# Minibinder variants against a Streptomyces crystallin domain

The target is the Streptomyces killer toxin-like beta/gamma crystallin domain-containing protein.

Target sequence: MNGSIARRALRFAGVTGVALAATVATALPAHAINRVDCGERSDFLYFEVDGVNPCFANAGTIDVAIYGVGWMNTGNNEVSFTYRTVLGGPQWDWGRLPKWYAFDLGLASGSPSGKVHKIERITIY

Starting minibinder sequence: MPEEEARAHLRELGLSEGHPEYKVVFGLMVQGLEQVPKFSDEEKEMIIEAYRRQFAKNPDPEVRAVLLEIADRLEERFLRQ

Modelled complex:
């Protein structure tokens, strides 16, 4: 049996039982947190940086390297993340933050530069 | 506002550095609310409501009253009359 049989059953059954593959093919990346284009929407987890601001959606945990962070907005997400205020410094964390909680993370973290040096791990619940 | 001035304001209001909300409010005061033009009016309303909701959970009635007053001041500055 090859993949053609499974695809034919899927094609044969339309988007039915084997349509689990078609459901997967709808790219339900929502099973894992991922970086997204912020666009015009503000309901994503948002970090303000120099350059292109990263946004994140979907529940999960992801290791990242986001540098020079100012503002943060949780958007329609409950989140936590780890960070460092300076190169070579200790790792800190913000515990679980509620939806629509926005503030200047660089200043709130007490960073000497006024920016978070690096965000390293993000969790969306 | 300057960091020393923000600390003095929070001390005057009775919010100590040990409170979990301190760092958030401190950052907002230092940044200055007029430097938040990237949020729409609807987003600002959602953010202010989230502050009120979070601050209202503080179990100490005196601290809670201070936090809710801060939320009112943030709303006034966000909306800029």
């Amino acid at each position: 049996m090859n993949g053609s049989i499974a695809r034919r059953a899927l094609r044969f059954a339309g988007v039915t039982g084997v349509a689990l593959a078609a459901t997967v093919a709808t790219a339900l990346p929502a099973h894992a947190i991922n970086r997204v284009d912020c666009g015009e929407r503000s309901d994503f987890l948002y970090f303000e940086v120099d350059g292109v601001n990263p946004c994140f959606a979907n529940a999960g945990t992801i290791d990242v390297a986001i540098y020079g962070v100012g503002w943060m907005n949780t958007g329609n997400n409950e989140v936590s993340f780890t960070y460092r205020t300076v190169l070579g410094g200790p790792q800190w964390d913000w515990g679980r933050l509620p939806k629509w909680y926005a503030f200047d993370l660089g200043l709130a973290s007490g960073s000497p530069s006024g920016k978070v040096h690096k965000i390293e791990r993000i969790t969306i619940y | 506002m300057p960091e020393e001035e923000a600390r003095a304001h929070l001390r005057e209001l009775g919010l100590s550095e040990g409170h979990p909300e301190y760092k958030v409010v401190f950052g907002l005061m230092v940044q200055g609310l007029e430097q938040v033009p990237k949020f729409s009016d609807e987003e600002k309303e959602m953010i202010i409501e989230a502050y009120r909701r979070q601050f209202a959970k503080n179990p100490d009635p005196e601290v809670r009253a201070v936090l809710l007053e801060i939320a009112d001041r943030l709303e006034e500055r966000f909306l800029r009359q």

Every structure and every effect on binding here is a computational prediction, not a measurement.

## 1. Binder positions 46 and 47

The first mutant changes methionine 46 to serine and isoleucine 47 to valine. Both sit in helix 3, where they touch the target's Trp100 and Ala102, respectively.

Predicted affinity is compromised, so the starting design remains the incumbent. No reliable pose emerges. Shortening both side chains probably removes nonpolar packing, though neither change can be blamed alone.

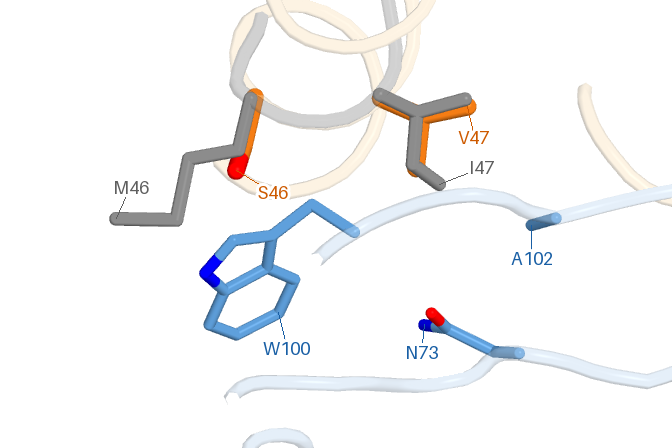
Methionine 46 to serine and isoleucine 47 to valine, overlaid on the earlier pose, with old side chains gray, new ones orange, and target Asn73, Trp100 and Ala102 blue. Only one of the repeated predictions is pictured each time, with dashes for its possible hydrogen bonds; the description keeps to bonds found in a majority of the models.

## 2. Binder position 24

Next comes valine 24 to arginine, in helix 2. The valine nestles against the target's Trp94, Tyr101 and Phe103.

The change is computed to be unfavorable for binding and is dropped. The arginine's contacts are uncertain, but a long, charged side chain likely suits this aromatic cluster poorly.

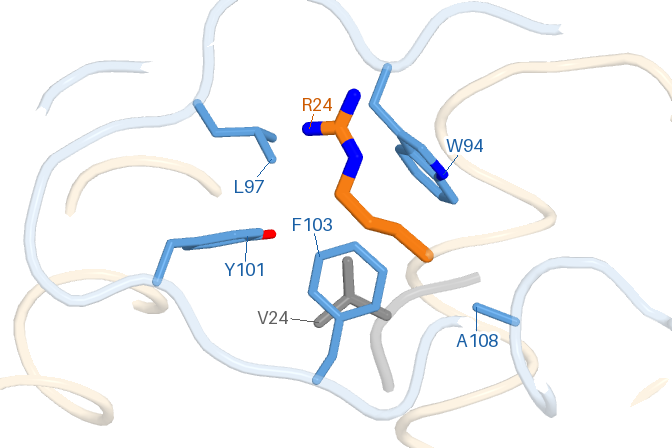
Valine 24 to arginine, with target Trp94, Tyr101 and Phe103.

## 3. Binder position 50

This mutant changes alanine 50 to serine. The alanine, in helix 3, rests on the target's Trp100.

Serine makes predicted binding stronger, and the mutant becomes the incumbent. Ser50 still touches Trp100 and adds hydrogen bonds to the target backbone at Lys99 and Trp100, while binder Lys23 loses contact with target Trp94. The hydroxyl plausibly helps by reaching backbone partners with little added bulk.

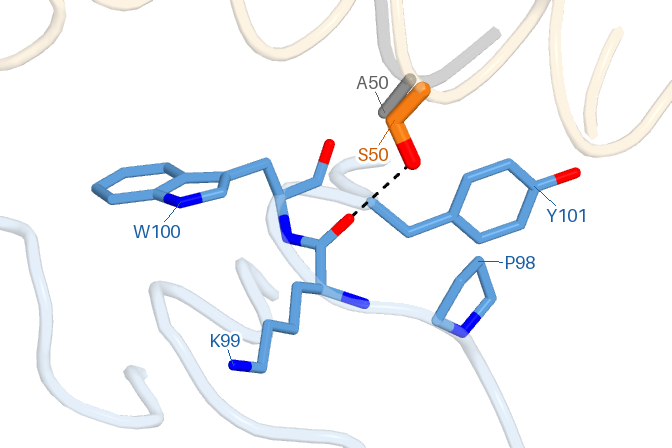
Alanine 50 to serine, with target Lys99 and Trp100.

## 4. Binder positions 39 and 43

Phenylalanine 39 to arginine is paired with glutamate 43 to glutamine. Phe39, in a loop, touches the target's Trp71, Asn73 and Ala102; Glu43, in helix 3, hydrogen-bonds to target Ser42.

This sequence is expected to bind more loosely than the incumbent and is set aside. Its placement is unresolved. Losing the aromatic ring, the negative charge or both could be responsible.

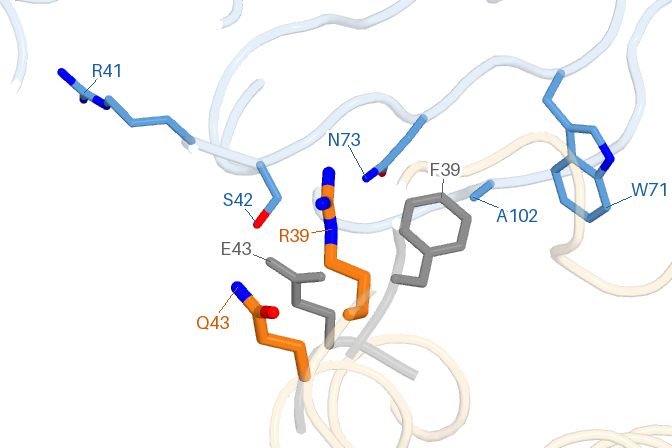
Phenylalanine 39 to arginine and glutamate 43 to glutamine, overlaid on the earlier pose, with target Ser42, Trp71 and Asn73.

## 5. Binder position 43

Glutamate 43 to arginine reverses the charge of the side chain bonded to target Ser42.

The change seems to hurt predicted binding badly, and the incumbent stands. No dependable pose is available, but repulsion from the target's neighboring Arg41 is a reasonable suspicion.

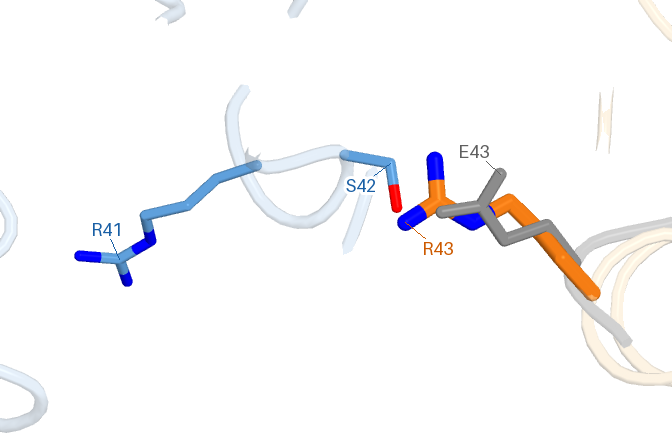
Glutamate 43 to arginine, overlaid on the earlier pose, with target Arg41 and Ser42.

## 6. Binder position 51

Here the change is tyrosine 51 to valine, in helix 3. The tyrosine lies against target Tyr101 and hydrogen-bonds to the backbone of target Ala102.

The modelled result is a loss relative to the incumbent, so tyrosine stays. The new contacts cannot be assigned, but valine has neither ring nor hydroxyl and probably replaces neither interaction.

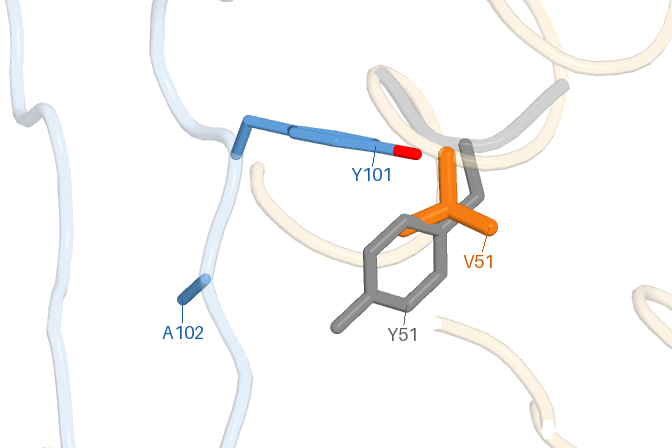
Tyrosine 51 to valine, with target Tyr101 and Ala102.

## 7. Binder positions 50 and 51

Serine 50 to aspartate comes with tyrosine 51 to tryptophan. The old pair hydrogen-bonds to the target backbone at Lys99, Trp100 and Ala102, and leans on Trp100 and Tyr101.

Predicted affinity is severely compromised, and neither change is kept. The binder finds no well-defined position. Aspartate cannot donate a hydrogen bond as serine does, and tryptophan lacks tyrosine's hydroxyl, so either might disrupt the backbone bonding.

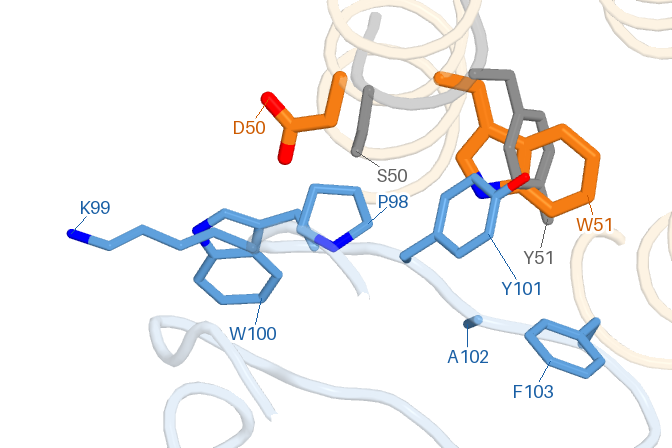
Serine 50 to aspartate and tyrosine 51 to tryptophan, overlaid on the earlier pose, with target Pro98 through Phe103.

## 8. Binder position 39

Phenylalanine 39 to methionine alters the loop residue that meets target Trp71, Asn73 and Ala102.

The change is predicted to be strongly unfavorable for binding and is discarded. The bound geometry is uncertain. Since methionine is also nonpolar, the site may depend on the flat, rigid shape of the phenyl ring.

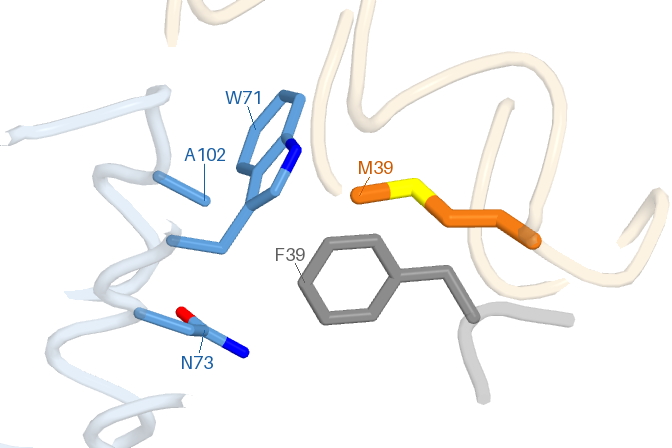
Phenylalanine 39 to methionine, overlaid on the earlier pose, with target Trp71, Asn73 and Ala102.

## 9. Binder position 47

This mutant changes isoleucine 47 to tyrosine, where helix 3 touches target Ala102.

Tyrosine makes computed binding much weaker, so isoleucine remains. Without a trustworthy pose, we can only infer that the large ring crowds a closely packed spot.

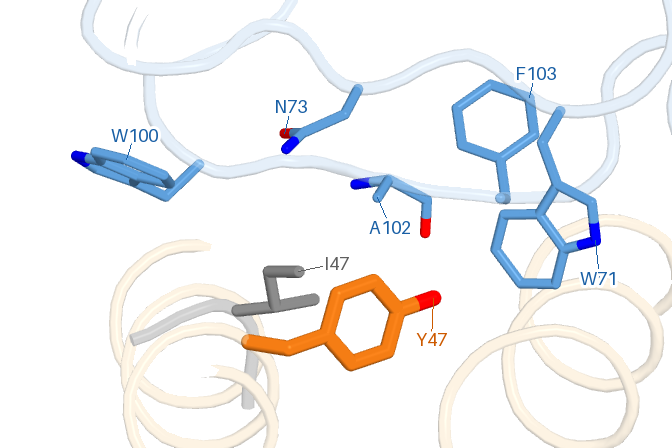
Isoleucine 47 to tyrosine, overlaid on the earlier pose, with target Trp71, Trp100 and Ala102.

## 10. Binder position 50

Now consider serine 50 to methionine. The serine touches target Trp100 and bonds to the backbone there and at Lys99.

This sequence is expected to bind far more loosely, and the incumbent holds. Its contacts are unresolved. Methionine gives up the hydroxyl and is probably too long for a space that accommodates alanine or serine.

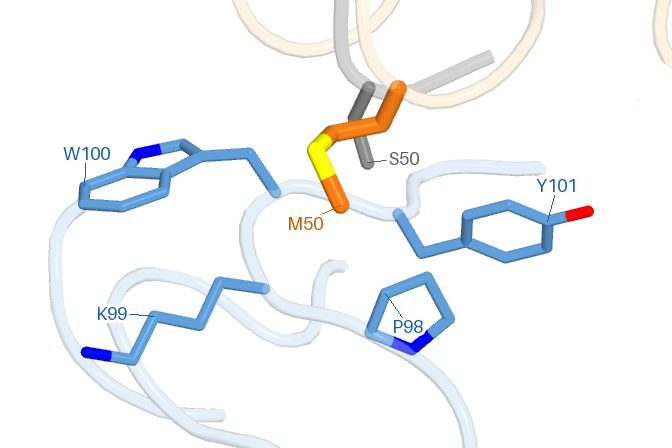
Serine 50 to methionine, with target Pro98 through Tyr101.

## 11. Binder positions 38 and 39

Lysine 38 to tyrosine accompanies phenylalanine 39 to tryptophan. In the incumbent's loop, Lys38 has no consistent target partner, while Phe39 touches target Trp71, Asn73 and Ala102.

The pair seems to hurt modelled binding greatly and is rejected. No clear pose results. Tryptophan may be too large for the phenylalanine's site, but the tyrosine could also contribute.

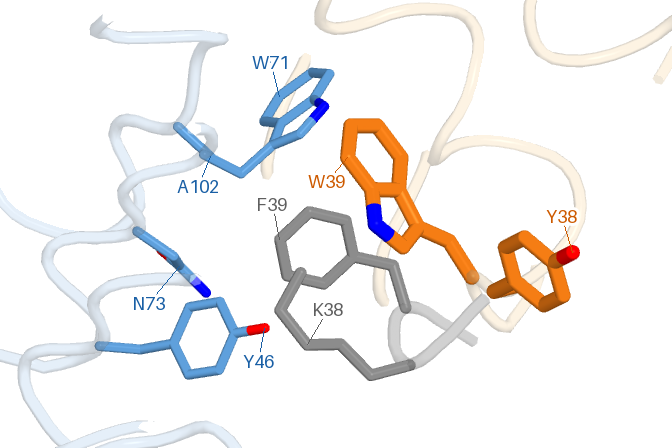
Lysine 38 to tyrosine and phenylalanine 39 to tryptophan, overlaid on the earlier pose, with target Tyr46, Trp71 and Asn73.

## 12. Binder position 43

Glutamate 43 to aspartate shortens by one carbon the side chain that touches and hydrogen-bonds to target Ser42.

The predicted result is a large gain, and this mutant becomes the incumbent. Asp43 keeps the hydrogen bond, and binder Lys38 gains one to the backbone of target Arg41. Binder Gln31 and Phe39 lose contact with target Trp71. The shorter acid may let the adjacent loop settle differently while preserving a negative charge near Arg41.

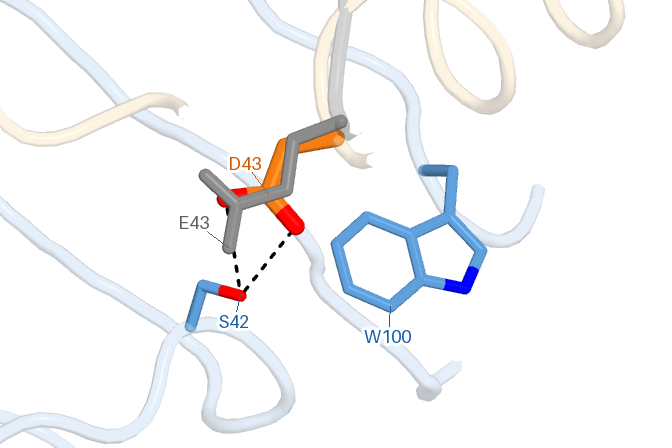
Glutamate 43 to aspartate, with target Ser42 and Trp100.

## 13. Binder positions 18 and 46

Glycine 18 to glutamate is combined with methionine 46 to leucine. Gly18, in a loop, makes no lasting target contact; Met46 lies on target Trp100.

Predicted affinity is improved, and both changes join the incumbent. Glu18 also lacks a regular partner, and Leu46 still meets Trp100, so the contacts do not explain the gain. The less flexible leucine might fit the ring better, but neither change is tested alone.

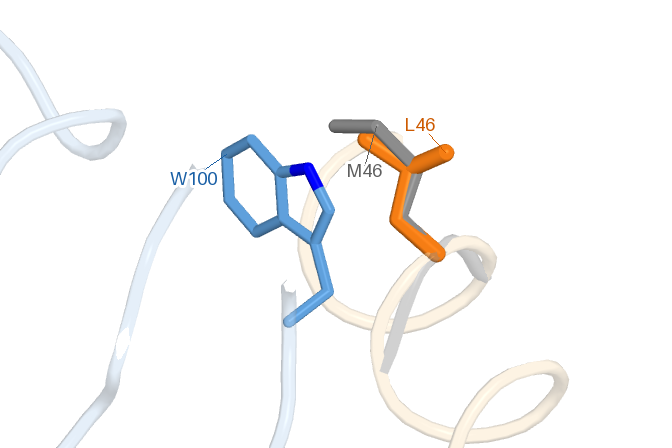
Methionine 46 to leucine, with target Trp100.

## 14. Binder position 33

The change here is leucine 33 to tyrosine. In the incumbent, this loop residue touches target Trp71.

It is computed to be highly unfavorable for binding, so leucine stays. Tyr33 makes no stable contact, and the binder shifts: its Val24 leaves target Trp94, and its Lys38 loses target Arg41 and Tyr46. The larger ring perhaps cannot take leucine's place, disturbing contacts well beyond its own.

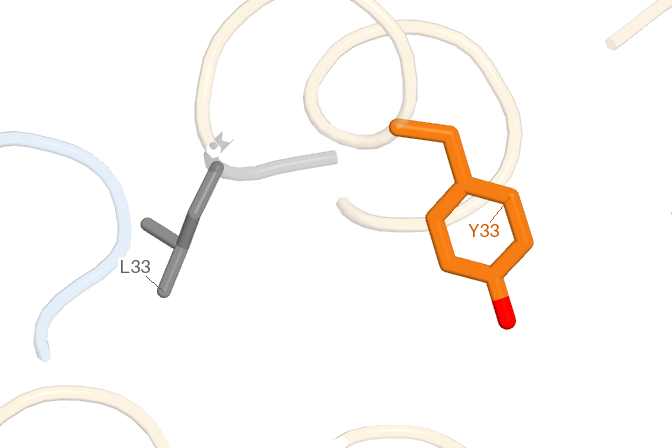
Leucine 33 to tyrosine, with the old binder overlaid on the new pose and no target residue near enough to draw.

## 15. Binder position 36

Valine 36 to tryptophan changes another loop residue resting on target Trp71.

Tryptophan makes predicted binding much weaker and is not retained. The complex cannot be modelled with confidence; the loop likely lacks room for so large a ring.

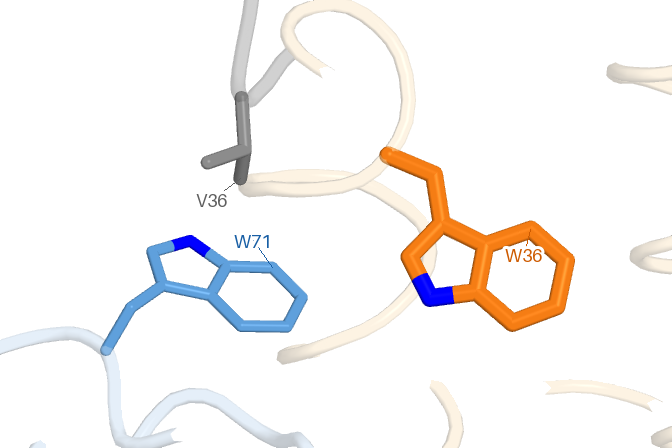
Valine 36 to tryptophan, overlaid on the earlier pose, with target Trp71.

## 16. Binder positions 30 and 51

Valine 30 to glycine is paired with tyrosine 51 to leucine. Val30, in helix 2, touches target Leu107; Tyr51 meets target Tyr101 and bonds to the Ala102 backbone.

This sequence is expected to bind far more loosely, leaving the incumbent in place. Gly30 loses its contact, and Leu51 keeps Tyr101 without the hydrogen bond. The pose moves, separating binder Lys38 from target Arg41, and both Lys38 and Phe39 from target Tyr46. Lost packing, a less stable helix or the missing hydroxyl could each contribute.

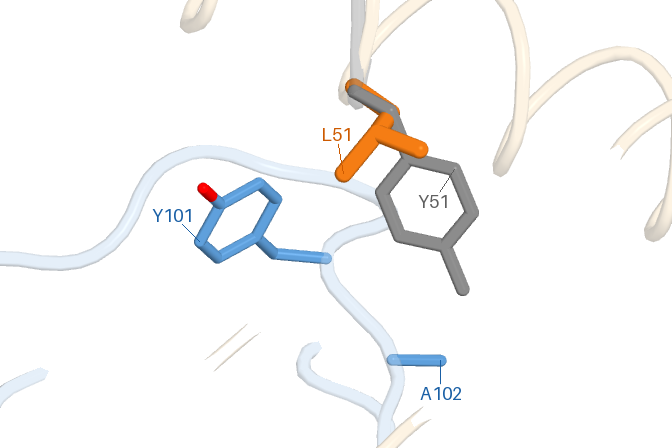
Tyrosine 51 to leucine, with target Tyr101 and Ala102.

## What the predictions favor

The best design is mutant 13, predicted to bind far better than the start. It carries glycine 18 to glutamate, glutamate 43 to aspartate, methionine 46 to leucine and alanine 50 to serine.

Final sequence: MPEEEARAHLRELGLSEEHPEYKVVFGLMVQGLEQVPKFSDEDKELIIESYRRQFAKNPDPEVRAVLLEIADRLEERFLRQ

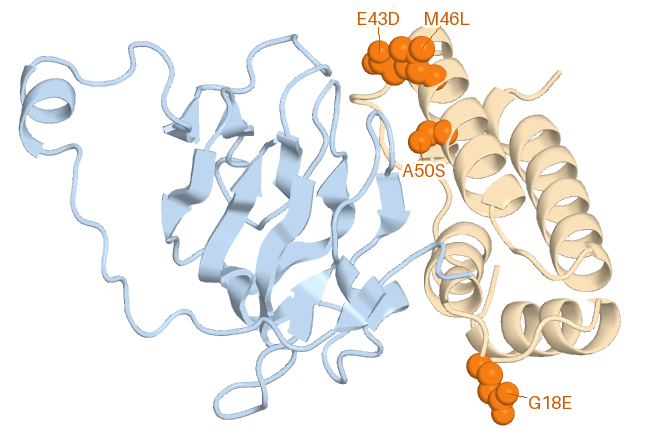
The final complex, with the target pale blue, the binder pale orange and side chains that differ from the start as orange spheres.

The predictions favor nonpolar side chains of matching size against the target's aromatic surface. Binder Val24 meets target Trp94, Tyr101 and Phe103; binder Leu28, Leu33 and Val36 cover target Trp71; and binder Leu46 and Ile47 lie on target Trp100. Phenylalanine is the preferred residue among those tried at position 39, where it ends up against target Tyr46 and Asn73.

They also favor well-placed hydrogen bonds: a short acid at 43 for target Ser42, a small hydroxyl-bearing residue at 50 for the target backbone at Lys99 and Trp100, and tyrosine at 51 for the backbone at Ala102.

On the binder, they argue against arginine at 24 or 43, large aromatic rings at 33, 36 or 47, methionine at 39 or 50, and giving up the tyrosine at 51.